Substitutions in a nanobody against Tetrasphaera ribonuclease VapC

The target is ribonuclease VapC from Tetrasphaera: MSWFIDSTIPIYAMRAESAWRPRCRAFLARAAAENRPLHCSVEALQEVLFHRLRRTSREQALAEVVALEASVVAHDFSLDVWRSARQLAAGGDLRGRDAIHAATALALGFTEIVSIDADFDGAPGLRRVNP

The starting nanobody, numbered sequentially rather than by an antibody scheme: QVQLQESGGGLVQAGGSLRLSCAASEHISGDHVDGWFRQAPGKEREFVAAILLVLGVTYYADSVKGRFTISRDNAKRTQYLQMSSLKPEDTAVYYCAAGPHLYRFTRPENVDYWGQGTQVTVSS

The predicted pose of the binder on its target:
């Protein structure tokens, strides 16, 4: 069994101060211990890089996202995914990059997304699960 | 090429403690999972513990959870396995290991670098 995650999971695992850090780290440790693949959109990798570039050196941020990439199964942000995300955004339920994550998860047949972001609670066909 | 060198193995009585060290001969580029496996006579090599420091992730085989602690000192290029409450069942050759993948690391075939092994013997 595998999980689909958005960028909030690795971002909060890396943050210096957050009440969510222990939970995100525990979730990642459980997935690794159970040998369960973590799936994400390539957009999640870009979001982690963008977040970390503002908070640490360029060298460190790049090393972090390469480590994350090696630890997940990342999926392309294709034109088909974009079209699906656009339809989700048109429905008013999701905004911005959240629509890309939701569209990617749905295209792969996932019915759940592991995320801290409550905006996914409004995504049709996809249920948000806390880490 | 990267070489891993274990130290700290030996003979210890049940209930005792032991600290294993594993030093890398050079910096492993970027991002990797460090860990430990063990192999008892006549058994397959099995996962013990792993750390991916970048994400703050440590995880353990069920048989050692709560008794063993893995850590890493990046400045010294050294990882450590602190073993406490040792049991005769922990007797094995312990191998340090490094590889690129967090979720695949528990499988020996996905390890990129192995140490030579260090014997740990726990007597009754």
């Amino acid at each position: 069994m595998s999980w689909f995650i958005d960028s909030t999971i690795p971002i909060y695992a890396m943050r210096a101060e957050s009440a969510w850090r222990p939970r995100c780290r525990a979730f990642l440790a459980r997935a690794a211990a159970e040998n369960r693949p973590l799936h994400c959109s390539v957009e999640a990798l870009q979001e982690v890089l963008f977040h970390r570039l503002r908070r640490t050196s360029r060298e460190q941020a790049l090393a972090e996202v390469v480590a994350l990439e090696a630890s997940v199964v990342a999926h392309d942000f294709s034109l088909d995914v974009w079209r699906s995300a656009r339809q989700l955004a048109a429905g008013g339920d999701l905004r911005g990059r959240d629509a890309i994550h939701a569209a990617t998860a749905l295209a792969l047949g996932f019915t759940e997304i592991v995320s801290i972001d409550a905006d996914f609670d409004g995504a049709p066909g996809l249920r948000r699960v806390n880490p | 090429q990267v070489q891993l060198q274990e130290s700290g193995g030996g003979l210890v009585q049940a209930g005792g403690s032991l600290r294993l060290s594993c030093a890398a001969s050079e910096h492993i580029s970027g991002d990797h999972v460090d860990g430990w496996f063990r192999q008892a006579p006549g058994k397959e090599r099995e996962f013990v513990a792993a750390i991916l420091l970048v994400l703050g992730v440590t995880y353990y085989a069920d048989s050692v959870k709560g008794r063993f602690t893995i850590s890493r000192d990046n400045a010294k290029r050294t990882q450590y396995l602190q073993m406490s409450s040792l049991k005769p069942e922990d007797t094995a050759v312990y191998y340090c290991a490094a590889g690129p993948h967090l979720y695949r690391f528990t499988r020996p075939e996905n390890v990129d670098y192995w140490g030579q092994g260090t014997q740990v013997t726990v007597s009754s």

All structures and outcomes here are computed predictions that have not been checked by experiment.

The first variant is L102->I, in the binder's CDR3 loop, where leucine rests against target A32 and S71. It is predicted to bind much more weakly than its parent, the starting design. No reliable bound arrangement emerges. Isoleucine is the same size as leucine, so the likely problem is its branching next to the backbone.

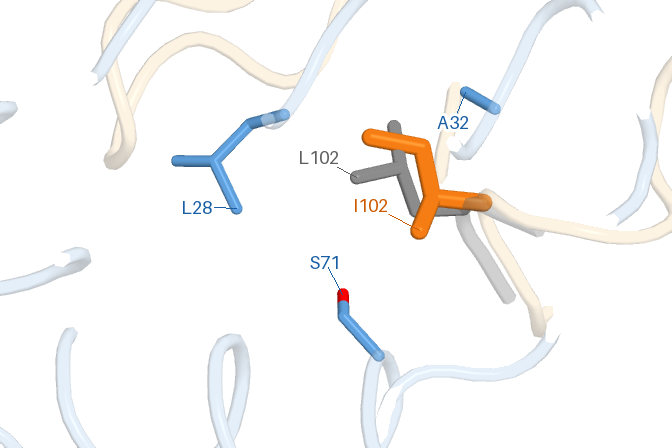
L102->I near target L28, A32 and S71, with the old side chain gray, the new one orange and target residues blue. Here and below, any dashes link polar atoms that lie close in one sampled model; the discussion ignores those that don't recur across predictions.

L102->V puts a smaller side chain in place of the same leucine, beside target A32 and S71. The modelled interface deteriorates sharply, and the binder again cannot be placed with confidence. Valine shares isoleucine's beta branching, which supports the idea that shape matters here as well as hydrophobicity.

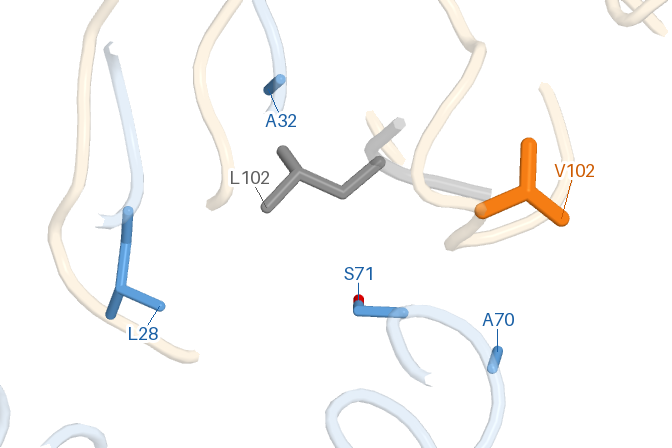
L102->V near target L28, A32, A70 and S71.

In CDR2, L55->Y replaces a leucine that touches target M14. This is predicted to weaken binding greatly. There is no dependable structure to inspect, but a rigid, hydroxyl-tipped ring may be too bulky for this nonpolar spot.

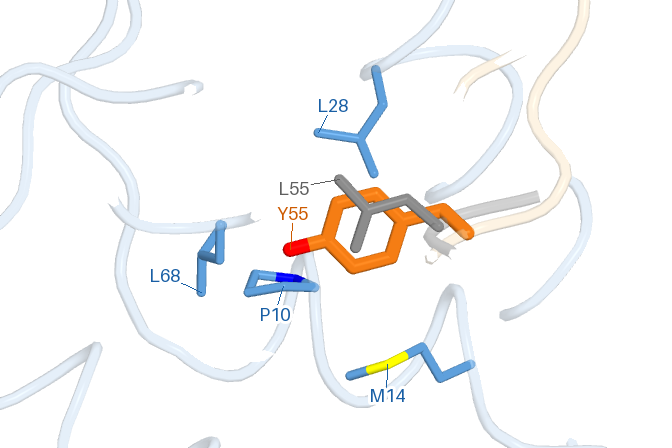
L55->Y near target P10, M14, L28 and L68.

Y103->P replaces the CDR3 tyrosine lying against target P37 and S71. The substitution is predicted to destabilize the complex severely, leaving the binder's position uncertain. Proline removes the large side chain and restricts the backbone, and either could be responsible.

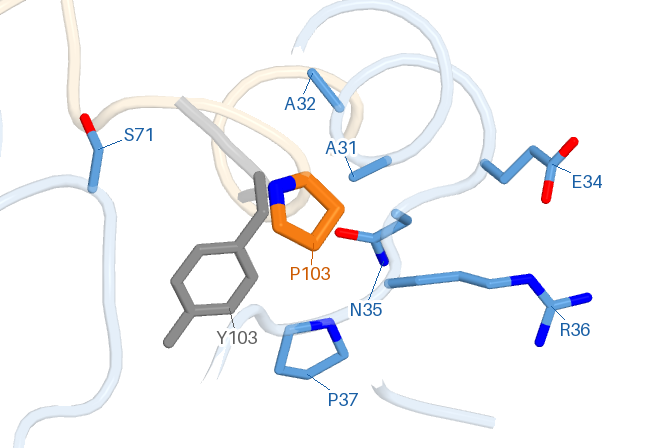
Y103->P, overlaid on the parent's pose, near target N35, R36, P37 and S71.

The next variant combines Y59->L in CDR2 with H101->W in CDR3. The tyrosine covers target A29, A32 and A33, while the histidine hydrogen-bonds to the backbone of target A70. Predicted binding is far weaker, with no trustworthy placement. Leucine may cover the alanines poorly, or tryptophan may crowd the target backbone, but the effects cannot be separated.

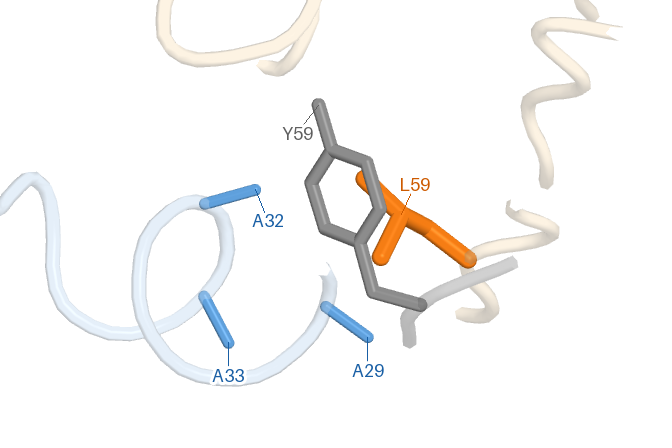
Y59->L near target A29, A32 and A33.

L52->M alters a CDR2 leucine that only grazes target S71. This variant is predicted to bind more weakly, and its bound geometry is unresolved. So marginal an original contact does not explain the loss.

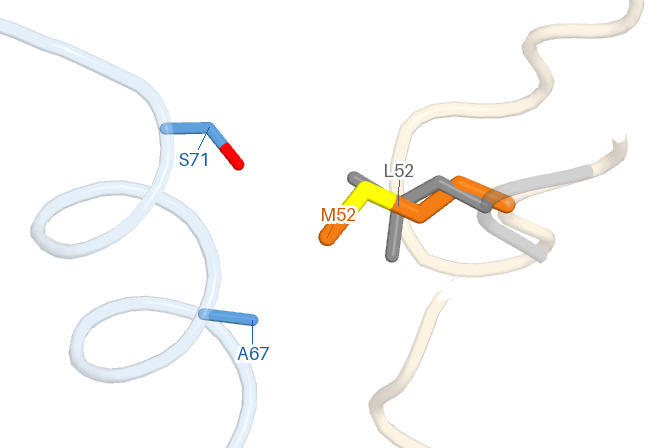
L52->M near target A67 and S71.

T58->I and Y103->R come together. The CDR2 threonine brushes target A29, and the tyrosine meets target P37 and S71. Predicted binding is essentially unchanged, so the parent stays. Binder I58 remains peripheral, while R103 lies along target N35, R36 and P37 and hydrogen-bonds to N35. Binder L52 gains target A67, and binder L55 trades target M14 for A67 and L68. A long polar side chain seems acceptable beside this target loop, though gains and losses may be cancelling.

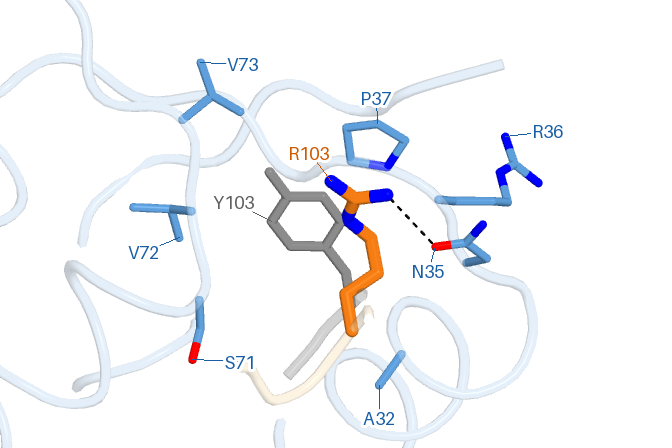
Y103->R near target N35, R36, P37 and S71.

L55->R is paired with Y59->L, changing the CDR2 residues that contact target M14 and target A29, A32 and A33, respectively. The modelled interface deteriorates greatly, and no credible complex results. Burying a charge beside methionine is plausibly costly, but Y59->L also appeared in an earlier unfavorable pair and could be the cause.

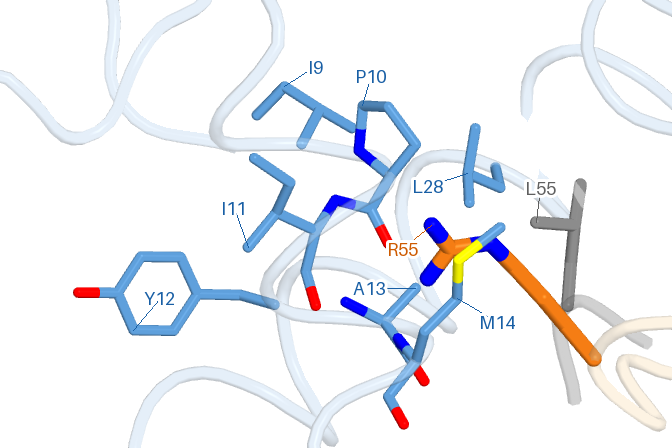
L55->R, overlaid on the parent's pose, near target P10, A13, M14 and L28.

In CDR1, D31->E lengthens an acidic side chain that touches target A67. The variant is predicted to bind much more tightly and becomes the parent. Binder E31 reaches target A63 as well as A67, and the backbone of binder L102 gains a hydrogen bond to target S71. Since the charge is unchanged, the benefit probably comes from extra reach along the helix and a small reseating of the binder.

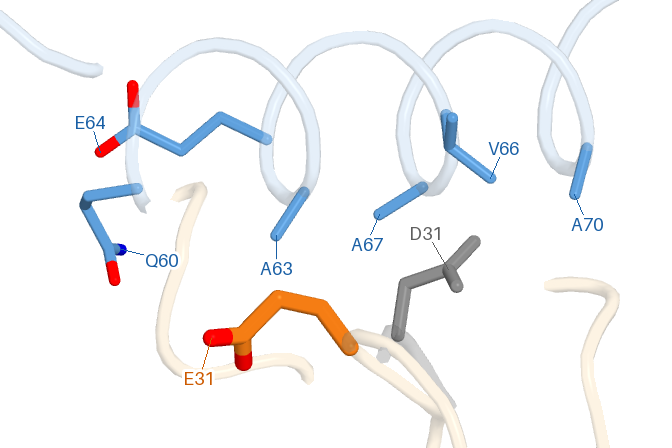
D31->E near target A63, E64 and A67.

L102->M replaces the leucine that now touches target A32 and bonds through its backbone to target S71. Predicted binding stays about level, and the substitution is not kept. Methionine contacts target A32, L38 and S71. Target R25 gains hydrogen bonds from the backbones of binder L55 and G56, plus contact with V57. However, binder H101 loses its bond to target A70, and binder L55 and Y103 leave target L28 and S71, respectively. An unbranched chain apparently fits where beta-branched ones did not.

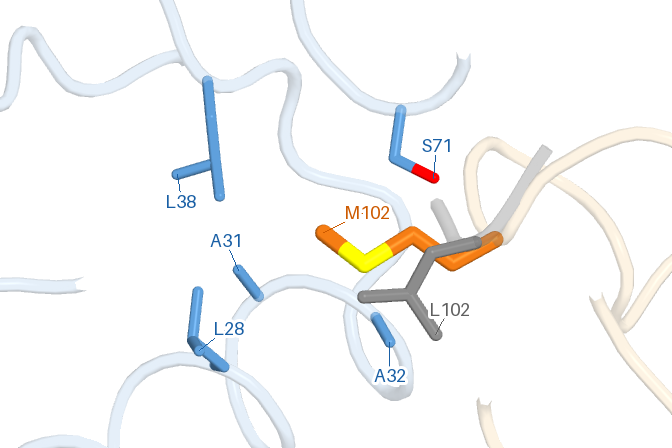
L102->M near target L28, A32, L38 and S71.

E31->D and P100->R change the glutamate against target A63 and A67 and a CDR3 proline that skims target A70 and S71. Together they are predicted to weaken binding. Binder D31 touches only target A67, and binder R100 remains marginal. Binder L102 loses its bond to target S71, and binder L55 loses target L28. Undoing the earlier extension could account for this, although the arginine may contribute.

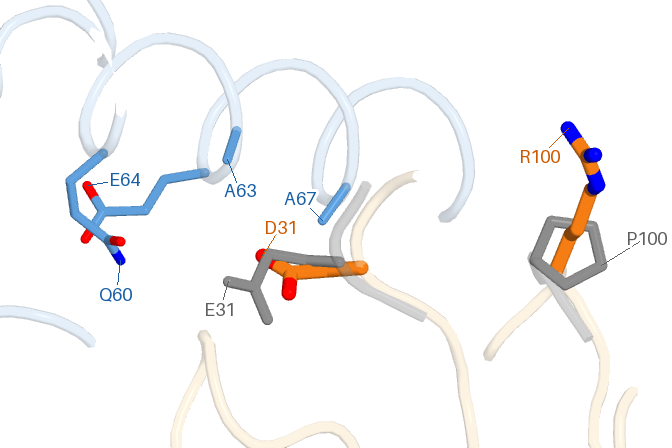
The E31->D, P100->R variant, viewed near target Q60, A63, E64 and A67.

H101->S shrinks the CDR3 residue that hydrogen-bonds to the backbone of target A70. The modelled interface improves greatly, making this the new parent. Serine keeps that bond, binder L102 gains packing against target S71, and binder Y103 shifts from target S71 onto N35 and R36. The smaller side chain probably lets CDR3 settle more snugly while making the same polar interaction.

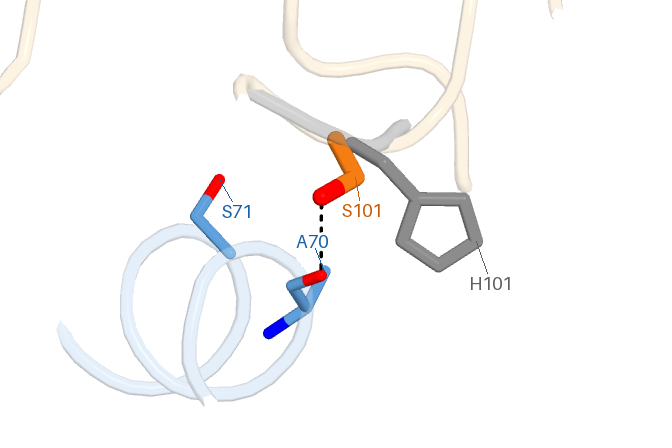
H101->S near target A70 and S71.

Y103->F removes the hydroxyl from the tyrosine now lying along target N35, R36 and P37. This is predicted to destabilize the complex. The ring leaves that loop for target S71, and binder T106 loses a hydrogen bond to target N35. A polar tip, which arginine also offers, seems to help hold this position against the loop.

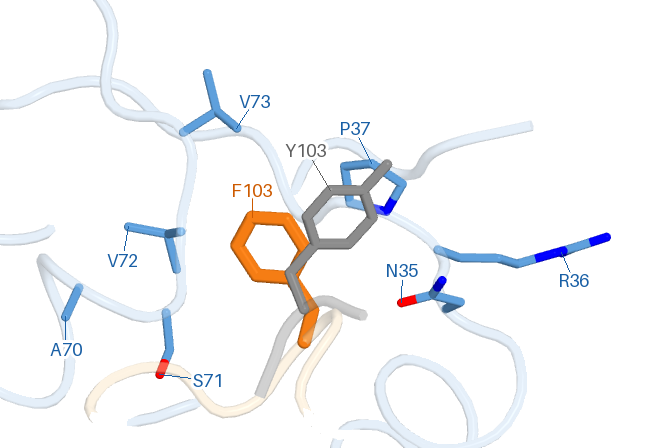
Y103->F near target N35, R36, P37 and S71.

V57->I enlarges a CDR2 valine seated on target L28 and A29. The variant is predicted to bind more weakly. Isoleucine keeps the same partners, and binder L55 even gains target L68, so the contacts offer no clear explanation.

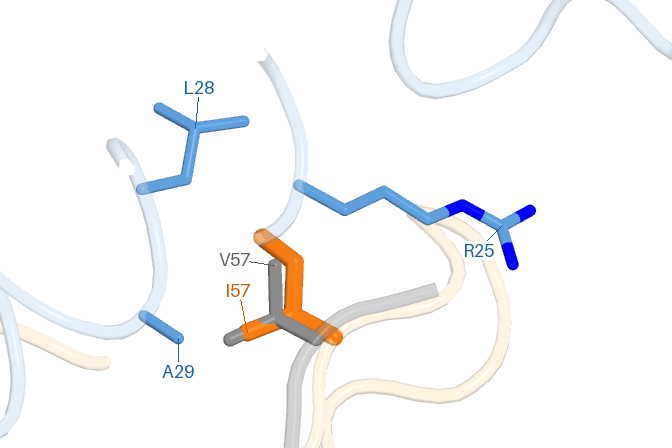
V57->I near target R25, L28 and A29.

L52->F is combined with L102->M. Binder L52 only skims target A67 and S71, while binder L102 rests on target A32 and S71, with a backbone hydrogen bond to the latter. The pair is predicted to strengthen binding and is kept. F52 presses against target A67 and S71, and M102 contacts target L28 and A32 while retaining the bond. Binder V54 gains target A67, and the backbone of binder L55 bonds to target R25. The ring may fill space that leucine, and earlier methionine, could not. L102->M alone was neutral, but in a different parent, so neither substitution can take sole credit.

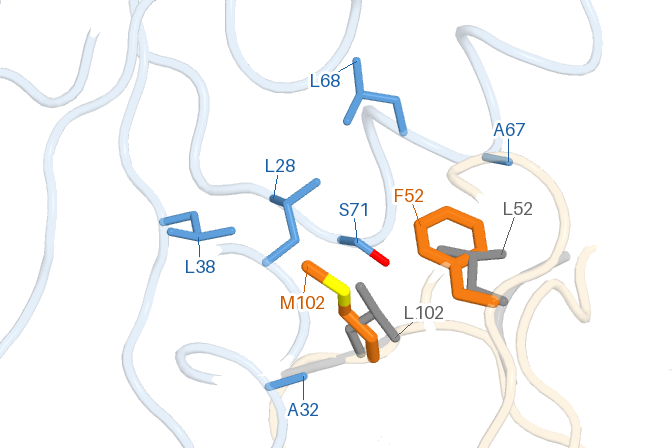
L52->F and L102->M near target L28, A32, A67 and S71.

The best design overall carries D31->E, L52->F, H101->S and L102->M, and is predicted to bind far more tightly than the start, with a confidently modelled interface: QVQLQESGGGLVQAGGSLRLSCAASEHISGEHVDGWFRQAPGKEREFVAAIFLVLGVTYYADSVKGRFTISRDNAKRTQYLQMSSLKPEDTAVYYCAAGPSMYRFTRPENVDYWGQGTQVTVSS

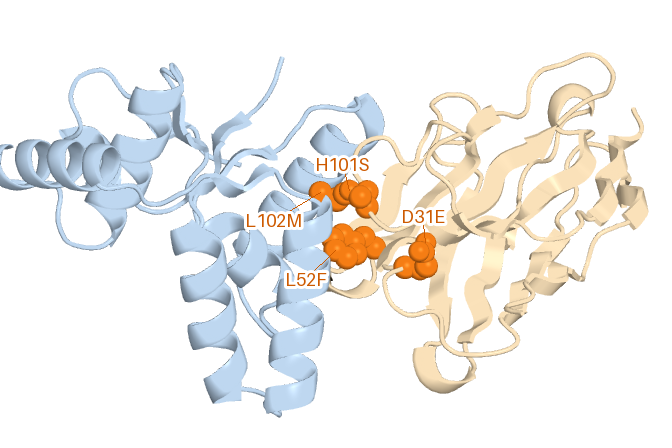
The final complex, with the target pale blue, the binder pale orange and side chains that differ from the start as orange spheres.

The predictions favor a binder that covers this target's alanine-rich helices with well-fitted nonpolar side chains. In CDR2, that means V54 against target E64 and A67, L55 against target P10, M14 and L28, V57 against target L28 and A29, and Y59 across target A29, A32 and A33. Binder F52 is favored alongside M102. At binder position 31, glutamate is preferred to aspartate, although in the final model it is the neighboring H32 that sits against target A67.

In CDR3, the predictions favor a small hydrogen-bonding residue at 101 for the backbone of target A70, leucine or methionine at 102 beside target A32, and a large, polar-tipped residue at 103 along target N35 to P37, supported by binder T106. They argue against beta branching at binder position 102, proline or phenylalanine at 103, tyrosine at 55, isoleucine at 57 and methionine at 52. Arginine at 55 or 100, leucine at 59 and tryptophan at 101 are also suspect, though each appeared only in combination.